# Changing a FeoA minibinder one side chain at a time

The target is a FeoA domain protein from Eubacteriales.

Target sequence: MTSEQAVSSKFQRERNPMVSAPQIPLAMVSGGETVKVLSIRGKDEVQRFLRNLGFIEGAEVTVISELGGNVIVSVKGTRVAVSKSMAARVVTG

Starting minibinder sequence: MSLKEALDKIIEKAKEVFKEAKKLKDGEIKKFEASFKLDSGKFLYFKATMYGRNGNIIILFIISPDGKKAKLDYPAKESEDDFIKVLKELLKQL

A model of the two together, with the target as the first chain:
Amino acid sequence: MTSEQAVSSKFQRERNPMVSAPQIPLAMVSGGETVKVLSIRGKDEVQRFLRNLGFIEGAEVTVISELGGNVIVSVKGTRVAVSKSMAARVVTG
Amino acid sequence: MSLKEALDKIIEKAKEVFKEAKKLKDGEIKKFEASFKLDSGKFLYFKATMYGRNGNIIILFIISPDGKKAKLDYPAKESEDDFIKVLKELLKQL
């Protein structure tokens, strides 16, 4: 077992060059951070509203400022302000 | 008018929009549009859409004089004071 454990140790090198950011709601993203939209929680109508604002899967979102869970972001060059209840529904990574 | 005067008019109209949105019946949609001619000769465009569903949603849409777009999505069931604070912060980004 000694050589196998030594080989196992050496093969346990950095296999995760970059760990993806945790999945958190947009409402919890700090100002100045850029994240990607992973999904939207909610009923079909809520999803349509948020998609129409530019929150589609894979979209890059930069948080400009936050006010009590409400956020102002930049997405595809548009400045979008989102209430805390709606920002809680946008899952980011 | 100055940019500040136009933004102040948007804030005052947004207060009216919030109050109107709270009164909307399920399925109703109301819209308001305005353009403000600035001293530069350029325009600031403002549109409000009020949606009588999902807590009566307000969507504001603003186009700056240089063509940049800003949007605000806010439920009228939440605080008017917070709505106006968020709007003011958004307008500072123009």

All structures and binding outcomes here are computed predictions, not laboratory measurements.

## 1. Tryptophan at position 69

Does changing the binder's K to W at position 69 compromise binding relative to the starting design? Yes, predicted binding suffers. K69, on strand 4, makes a backbone hydrogen bond with the target's R79. The tryptophan variant cannot be placed on the target with confidence, so there are no new contacts to inspect. The bulky ring may be hard to fit where the two backbones meet. The starting design remains the incumbent, the best design so far.

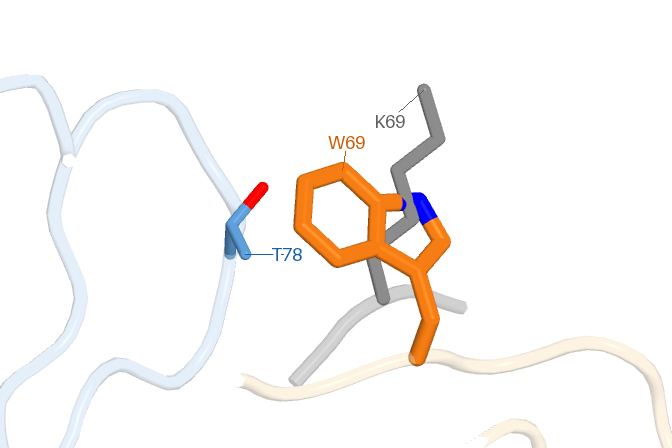
K to W at position 69 near target T78, with the old side chain in gray, the new one in orange and the target in blue. Each close-up shows one of several predicted models, with close polar atoms joined by dashes; only those that persist from model to model count as bonds in the text.

## 2. Leucine at position 69

What is the net effect of K to L at position 69? Essentially none is predicted. L69 keeps the backbone hydrogen bond with the target's R79. That bond involves no side-chain atoms, which may be why lysine's charge is dispensable. The incumbent stays.

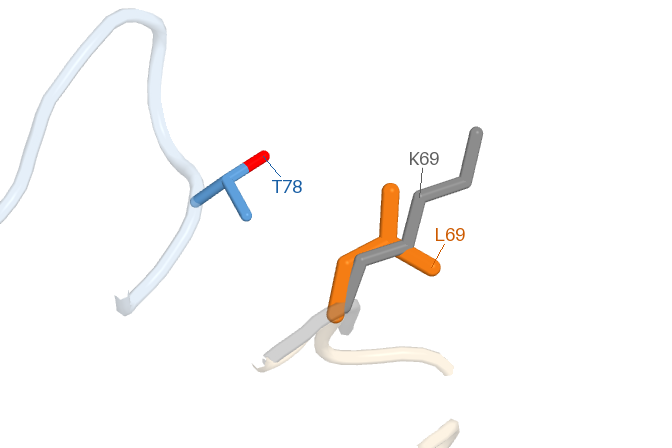
K to L at position 69, beside target T78.

## 3. Glutamine at position 86

Does V to Q at position 86 enhance binding? No, it reduces modelled binding. V86, on the binder's helix 2, rests against the target's N70, while the glutamine variant has no reliable docked arrangement. A flexible polar side chain may suit this spot less well than a hydrophobic one, though no contacts confirm it. The change is dropped.

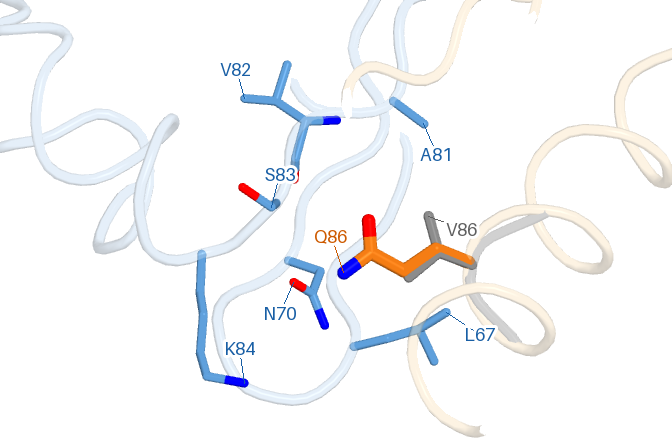
V to Q at position 86, overlaid on the earlier design's pose, near target L67, N70 and A81 through K84.

## 4. Asparagine at position 74

Does Y to N at position 74 weaken binding relative to the incumbent? Yes, it is predicted to. Y74, on the binder's strand 4, lies against the target's S83. With asparagine, the binder's placement becomes uncertain. One possible reason is that a small amide cannot replace the broad packing surface of a ring. Y74 stays.

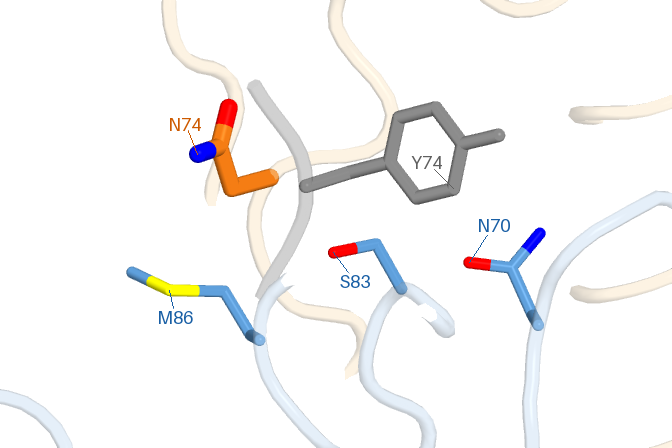
Y to N at position 74, with target N70, S83 and M86.

## 5. Leucine at position 86

What is the net effect of V to L at position 86? A gain in predicted binding. Valine touches only the target's N70, whereas leucine keeps that contact and also reaches I72 and A81 on the target's strands. Its extra carbon appears to let the binder's helix 2 cover a hydrophobic patch that valine is too short to reach. This variant becomes the incumbent.

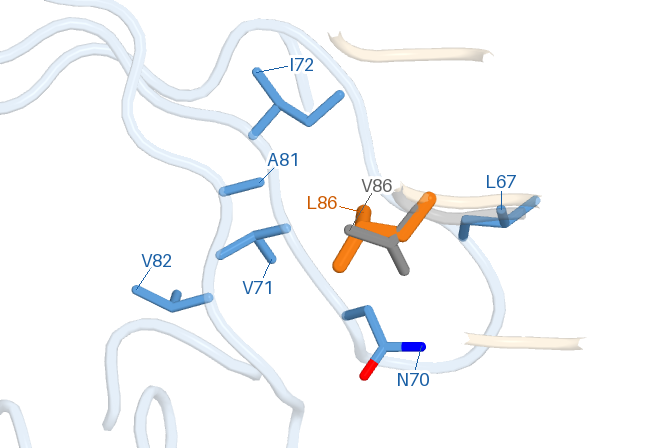
V to L at position 86, among target L67, N70, V71, I72, A81 and V82.

## 6. Glutamate at position 93

Does Q to E at position 93 strengthen binding? No, computed binding is about the same. Q93, near the end of the binder's helix 2, only grazes the target's I64, S65, I72 and R79. Glutamate settles against R79 and forms a salt bridge with it, but the binder's E89 loses contact with target I72. The two effects may cancel, or the bridge may be worth little once the charges give up their contact with water. The incumbent keeps Q93.

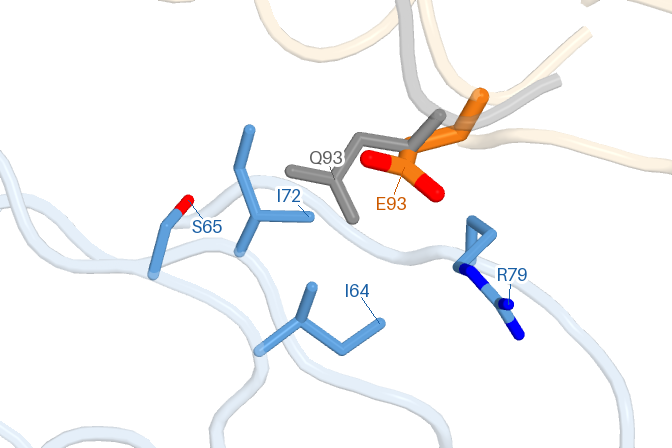
Q to E at position 93, with target I64, S65, I72 and R79.

## 7. Alanine at position 59

Does I to A at position 59 compromise binding? No, it brings a large predicted improvement. Neither residue at this strand 3 position makes a lasting contact with the target, so direct contacts do not explain the result.

Elsewhere, the binder's P75 now meets target M86, and its E78 and Q93 gain hydrogen bonds to target S83 and S65, respectively. Its L90 loses contact with target R79 and A81. A smaller side chain may let the binder settle differently against the target. A59 joins L86 in the new incumbent.

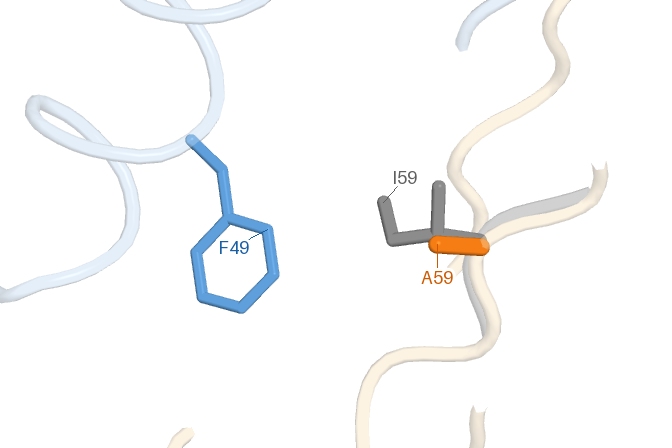
I to A at position 59, with target F49.

## 8. Alanine at position 89

What does E to A at position 89 do to binding overall? The prediction shows no net effect. E89, on the binder's helix 2, hydrogen-bonds to the target's S65 and leans on L67 and I72. Alanine merely brushes the latter two. The binder's Q93 also loses its hold on target S65 and I72, while its L90 regains target R79 and A81. That recovered packing may offset the losses. E89 stays.

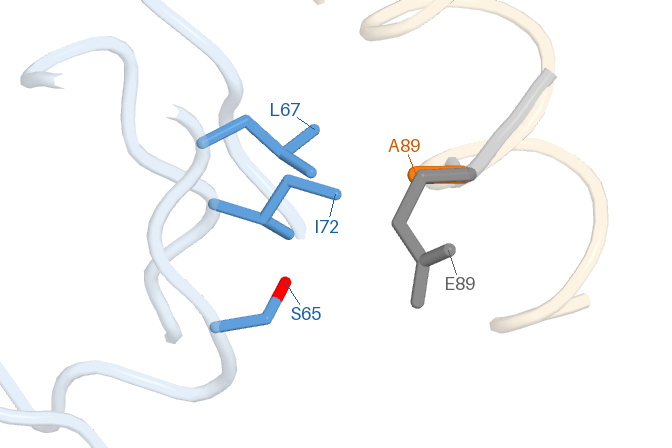
E to A at position 89, near target S65, L67 and I72.

## 9. Histidine at position 73

Does D to H at position 73 enhance binding? No, predicted binding is essentially unaltered. D73, on the binder's strand 4, makes backbone hydrogen bonds with the target's A81 and S83 and sits against L53 and M86. Histidine keeps all of this and adds target F49, while the binder's E78 loses its hydrogen bond to target S83. A fairly polar ring may gain too little among these hydrophobic neighbors to come out ahead. The change is not kept.

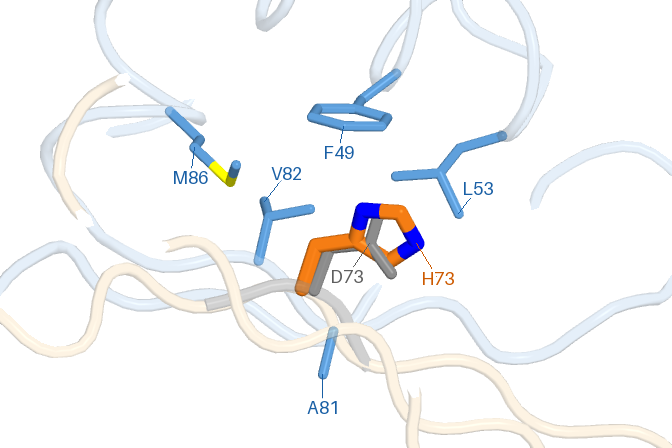
D to H at position 73, among target F49, L53, A81, V82 and M86.

## 10. Histidine at position 53

Does R to H at position 53 compromise binding? No, the variant is predicted to match the incumbent. The binder's R53 sits in a loop, touching the target's E45 and forming a salt bridge with it. Histidine keeps the touch but loses the bridge, which suggests that this charge pair contributes little. The incumbent is unchanged.

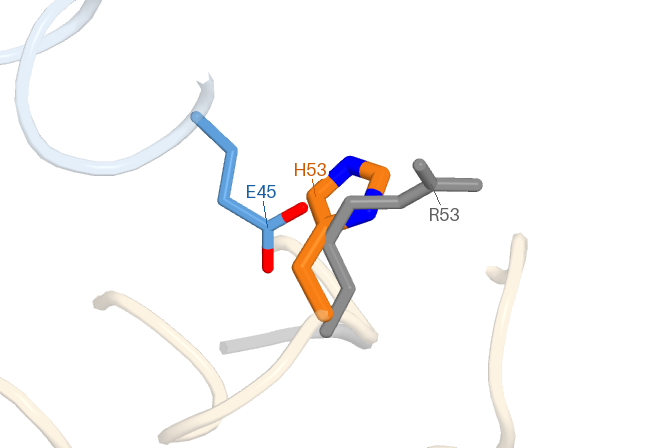
R to H at position 53, beside target E45.

## 11. Histidine at position 78

What is the net effect of E to H at position 78? A large loss in predicted binding. From a binder loop, E78 hydrogen-bonds to the target's S83 and S85, where a target helix begins. Histidine hardly contacts either, and renewed packing of the binder's L90 against target R79 and A81 does not make up the difference. A carboxylate is a good partner for serine hydroxyls and for the start of a helix, and a mostly neutral ring is probably a poor substitute. E78 stays.

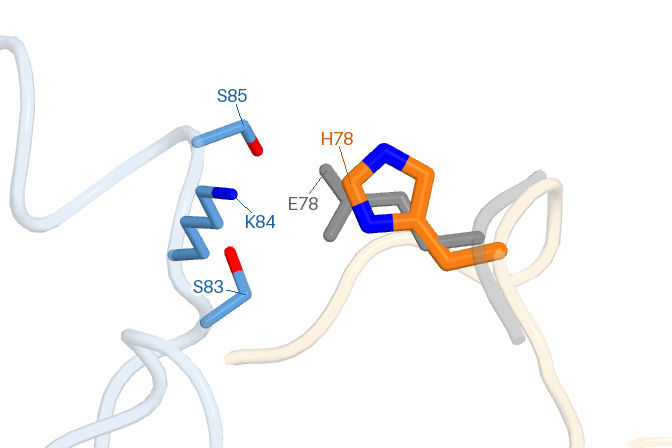
E to H at position 78, with target S83, K84 and S85.

## 12. Leucine at position 73

Does D to L at position 73 enhance binding? Yes, modelled binding improves. Leucine preserves the backbone hydrogen bonds to the target's A81 and S83 and the contacts with L53 and M86, and it adds F49 and L50. The binder's N54 also picks up target V46, and its L90 regains target A81.

The target side chains that leucine packs against are all hydrophobic. It probably fills this pocket without the cost of burying aspartate's charge or histidine's polar nitrogens. The new incumbent carries L73 along with A59 and L86.

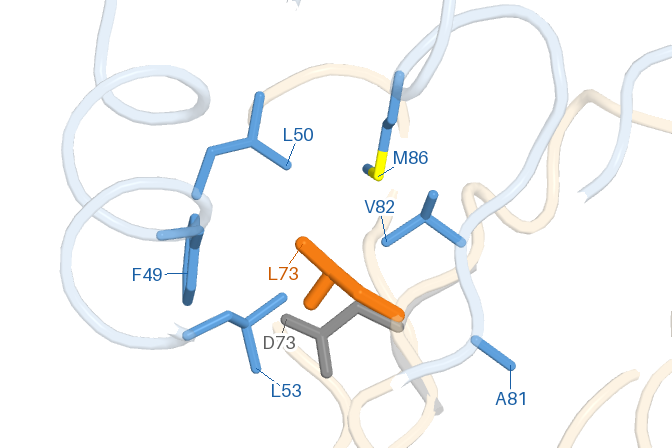
D to L at position 73, among target F49, L50, L53, A81, V82 and M86.

## 13. Valine at position 69

Does K to V at position 69 weaken binding? No, the two designs are level in the prediction. In the current incumbent, K69 only skims the target's T78 and R79, whereas valine rests against T78. Valine is well suited to strands, but this small contact seems to add little. K69 stays.

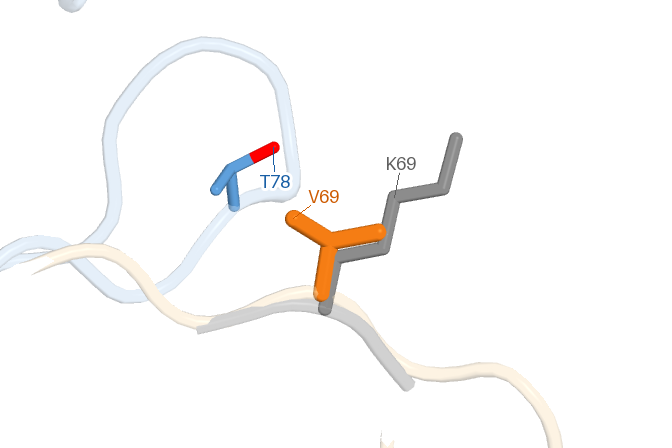
K to V at position 69, beside target T78.

## 14. Lysine at position 53

How does R to K at position 53 affect binding on balance? No net effect is computed. Like arginine, lysine is long and positively charged, and it keeps both the packing and the salt bridge with the target's E45. The two look interchangeable here, and the incumbent keeps arginine.

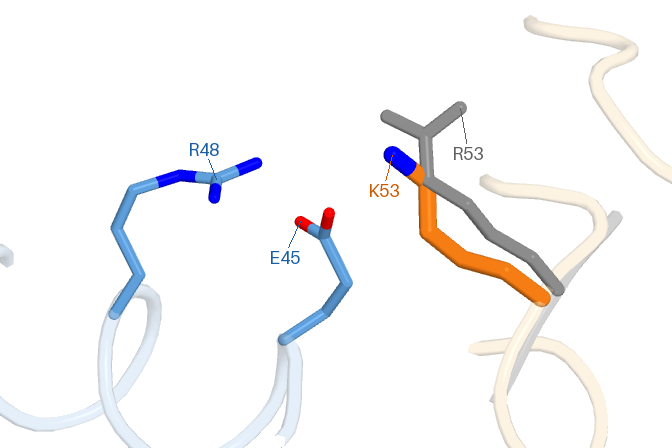
R to K at position 53, with target E45 and R48.

## 15. Aspartate at position 78

Does E to D at position 78 improve binding? No, predicted binding holds steady. The incumbent's E78 hydrogen-bonds to the target's S85, and aspartate does the same despite being one carbon shorter. Set beside the histidine variant, this suggests that the carboxylate matters more than the length of its tether. E78 is retained.

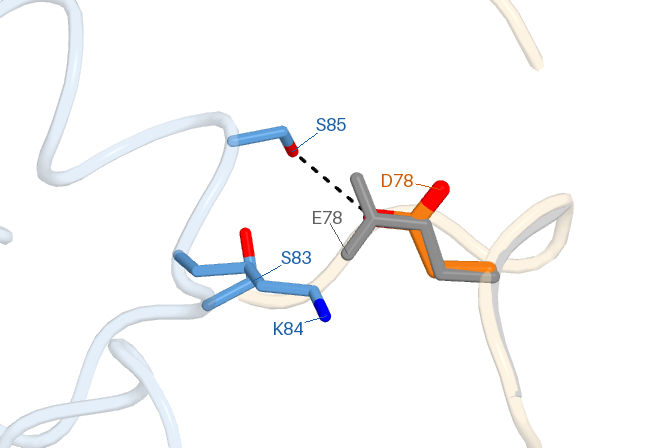
E to D at position 78, near target S83, K84 and S85.

## 16. Glutamine at position 53

Does R to Q at position 53 compromise binding? No, it is expected to match the incumbent. Neutral glutamine still lies against the target's E45 but cannot make arginine's salt bridge. As with histidine, losing the bridge has no clear cost, so a positive charge seems optional at this loop position. The incumbent stands.

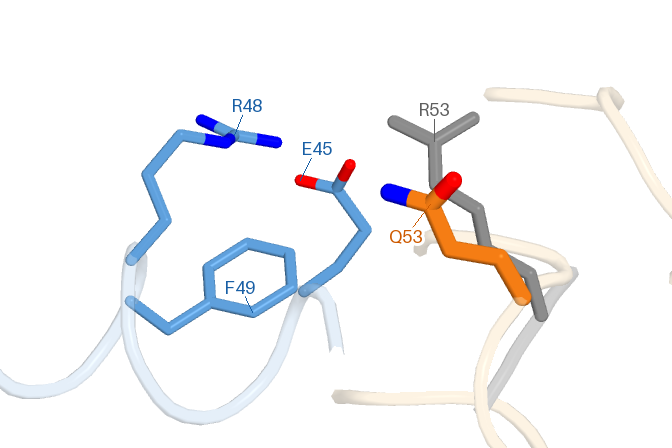
R to Q at position 53, with target E45, R48 and F49.

## 17. Phenylalanine at position 74

What is the net effect of Y to F at position 74? Predicted binding is about the same. Phenylalanine lacks tyrosine's hydroxyl but still presses on the target's S83. The binder's D82 gains a hydrogen bond to target N70 and its L86 reaches target V82, without any evident benefit. Given the poorer result with asparagine, the ring is probably the useful part of this side chain. Y74 stays.

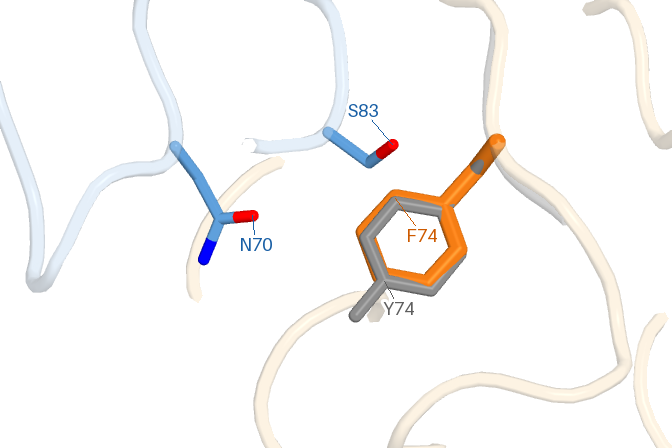
Y to F at position 74, near target N70 and S83.

## 18. Phenylalanine at position 51

Does Y to F at position 51 enhance binding? No, modelled binding is effectively unchanged. From the binder's strand 2, either ring lies against the target's F49. This aromatic contact apparently has no need of the hydroxyl. The incumbent keeps Y51.

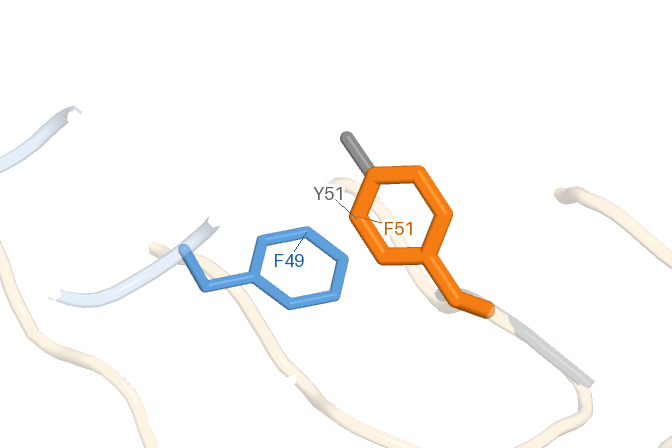
Y to F at position 51, beside target F49.

## 19. Isoleucine at position 13

Does K to I at position 13 compromise binding? No, it is predicted to equal the incumbent. This position is on the binder's helix 1, where neither residue has any sustained contact with the target. That probably explains why trading a charge for a hydrophobic group makes so little difference. K13 stays.

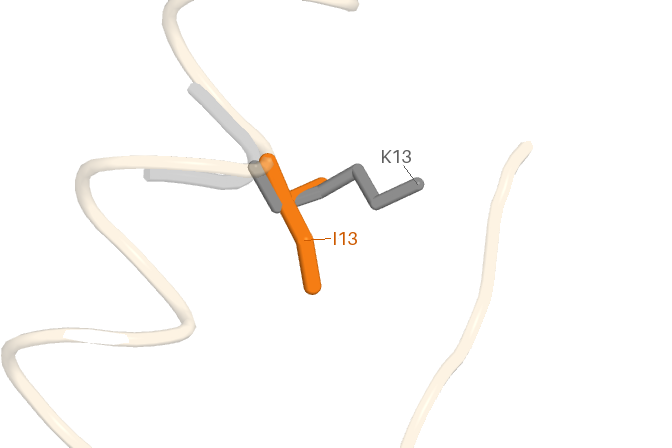
K to I at position 13, with no target residue close enough to draw.

## The resulting design

The best design overall carries I to A at position 59, D to L at position 73 and V to L at position 86. It is predicted to bind far better than the starting design, and its interface is modelled with confidence.

Final sequence: MSLKEALDKIIEKAKEVFKEAKKLKDGEIKKFEASFKLDSGKFLYFKATMYGRNGNIIALFIISPDGKKAKLLYPAKESEDDFIKLLKELLKQL

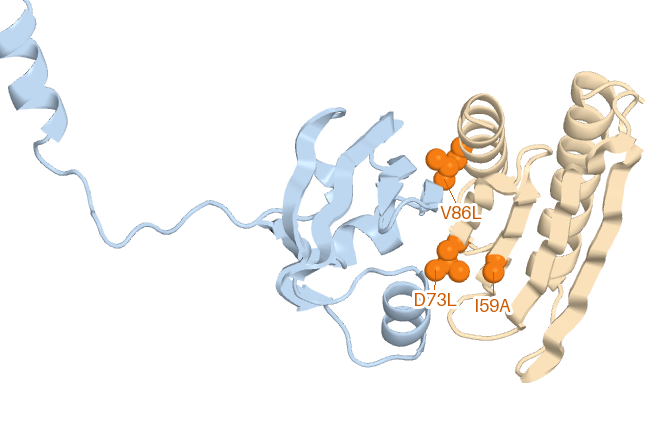
The whole final complex, with the target in pale blue, the binder in pale orange and the side chains that differ from the start as orange spheres.

## What this target wants from a binder

The predictions favor a binder that pairs a strand with the target and surrounds it with hydrophobic packing. Binder positions 71 and 73 supply the backbone hydrogen bonds, to target R79, A81 and S83. At position 73, leucine does better than aspartate, apparently by filling the pocket of target F49, L50, L53 and M86, while histidine brings no gain. At position 86, leucine against target N70, I72 and A81 beats valine, and glutamine does worse than valine.

They also favor an acidic residue, E or D, at binder position 78 beside target S85, and an aromatic one, Y or F, at position 74 against target S83. At position 59, alanine is strongly preferred to isoleucine, probably through an indirect effect on the fit.

Other binder positions are more forgiving. Position 51 accepts Y or F against target F49, position 53 accepts R, K, H or Q, and position 69 accepts K, L or V. Alanine at 89 and glutamate at 93 are tolerated, and salt bridges to target E45 or R79 bring no clear predicted advantage.

The choices the predictions argue against are tryptophan at binder position 69, asparagine at 74, glutamine at 86 and, most strongly, histidine in place of the carboxylate at 78.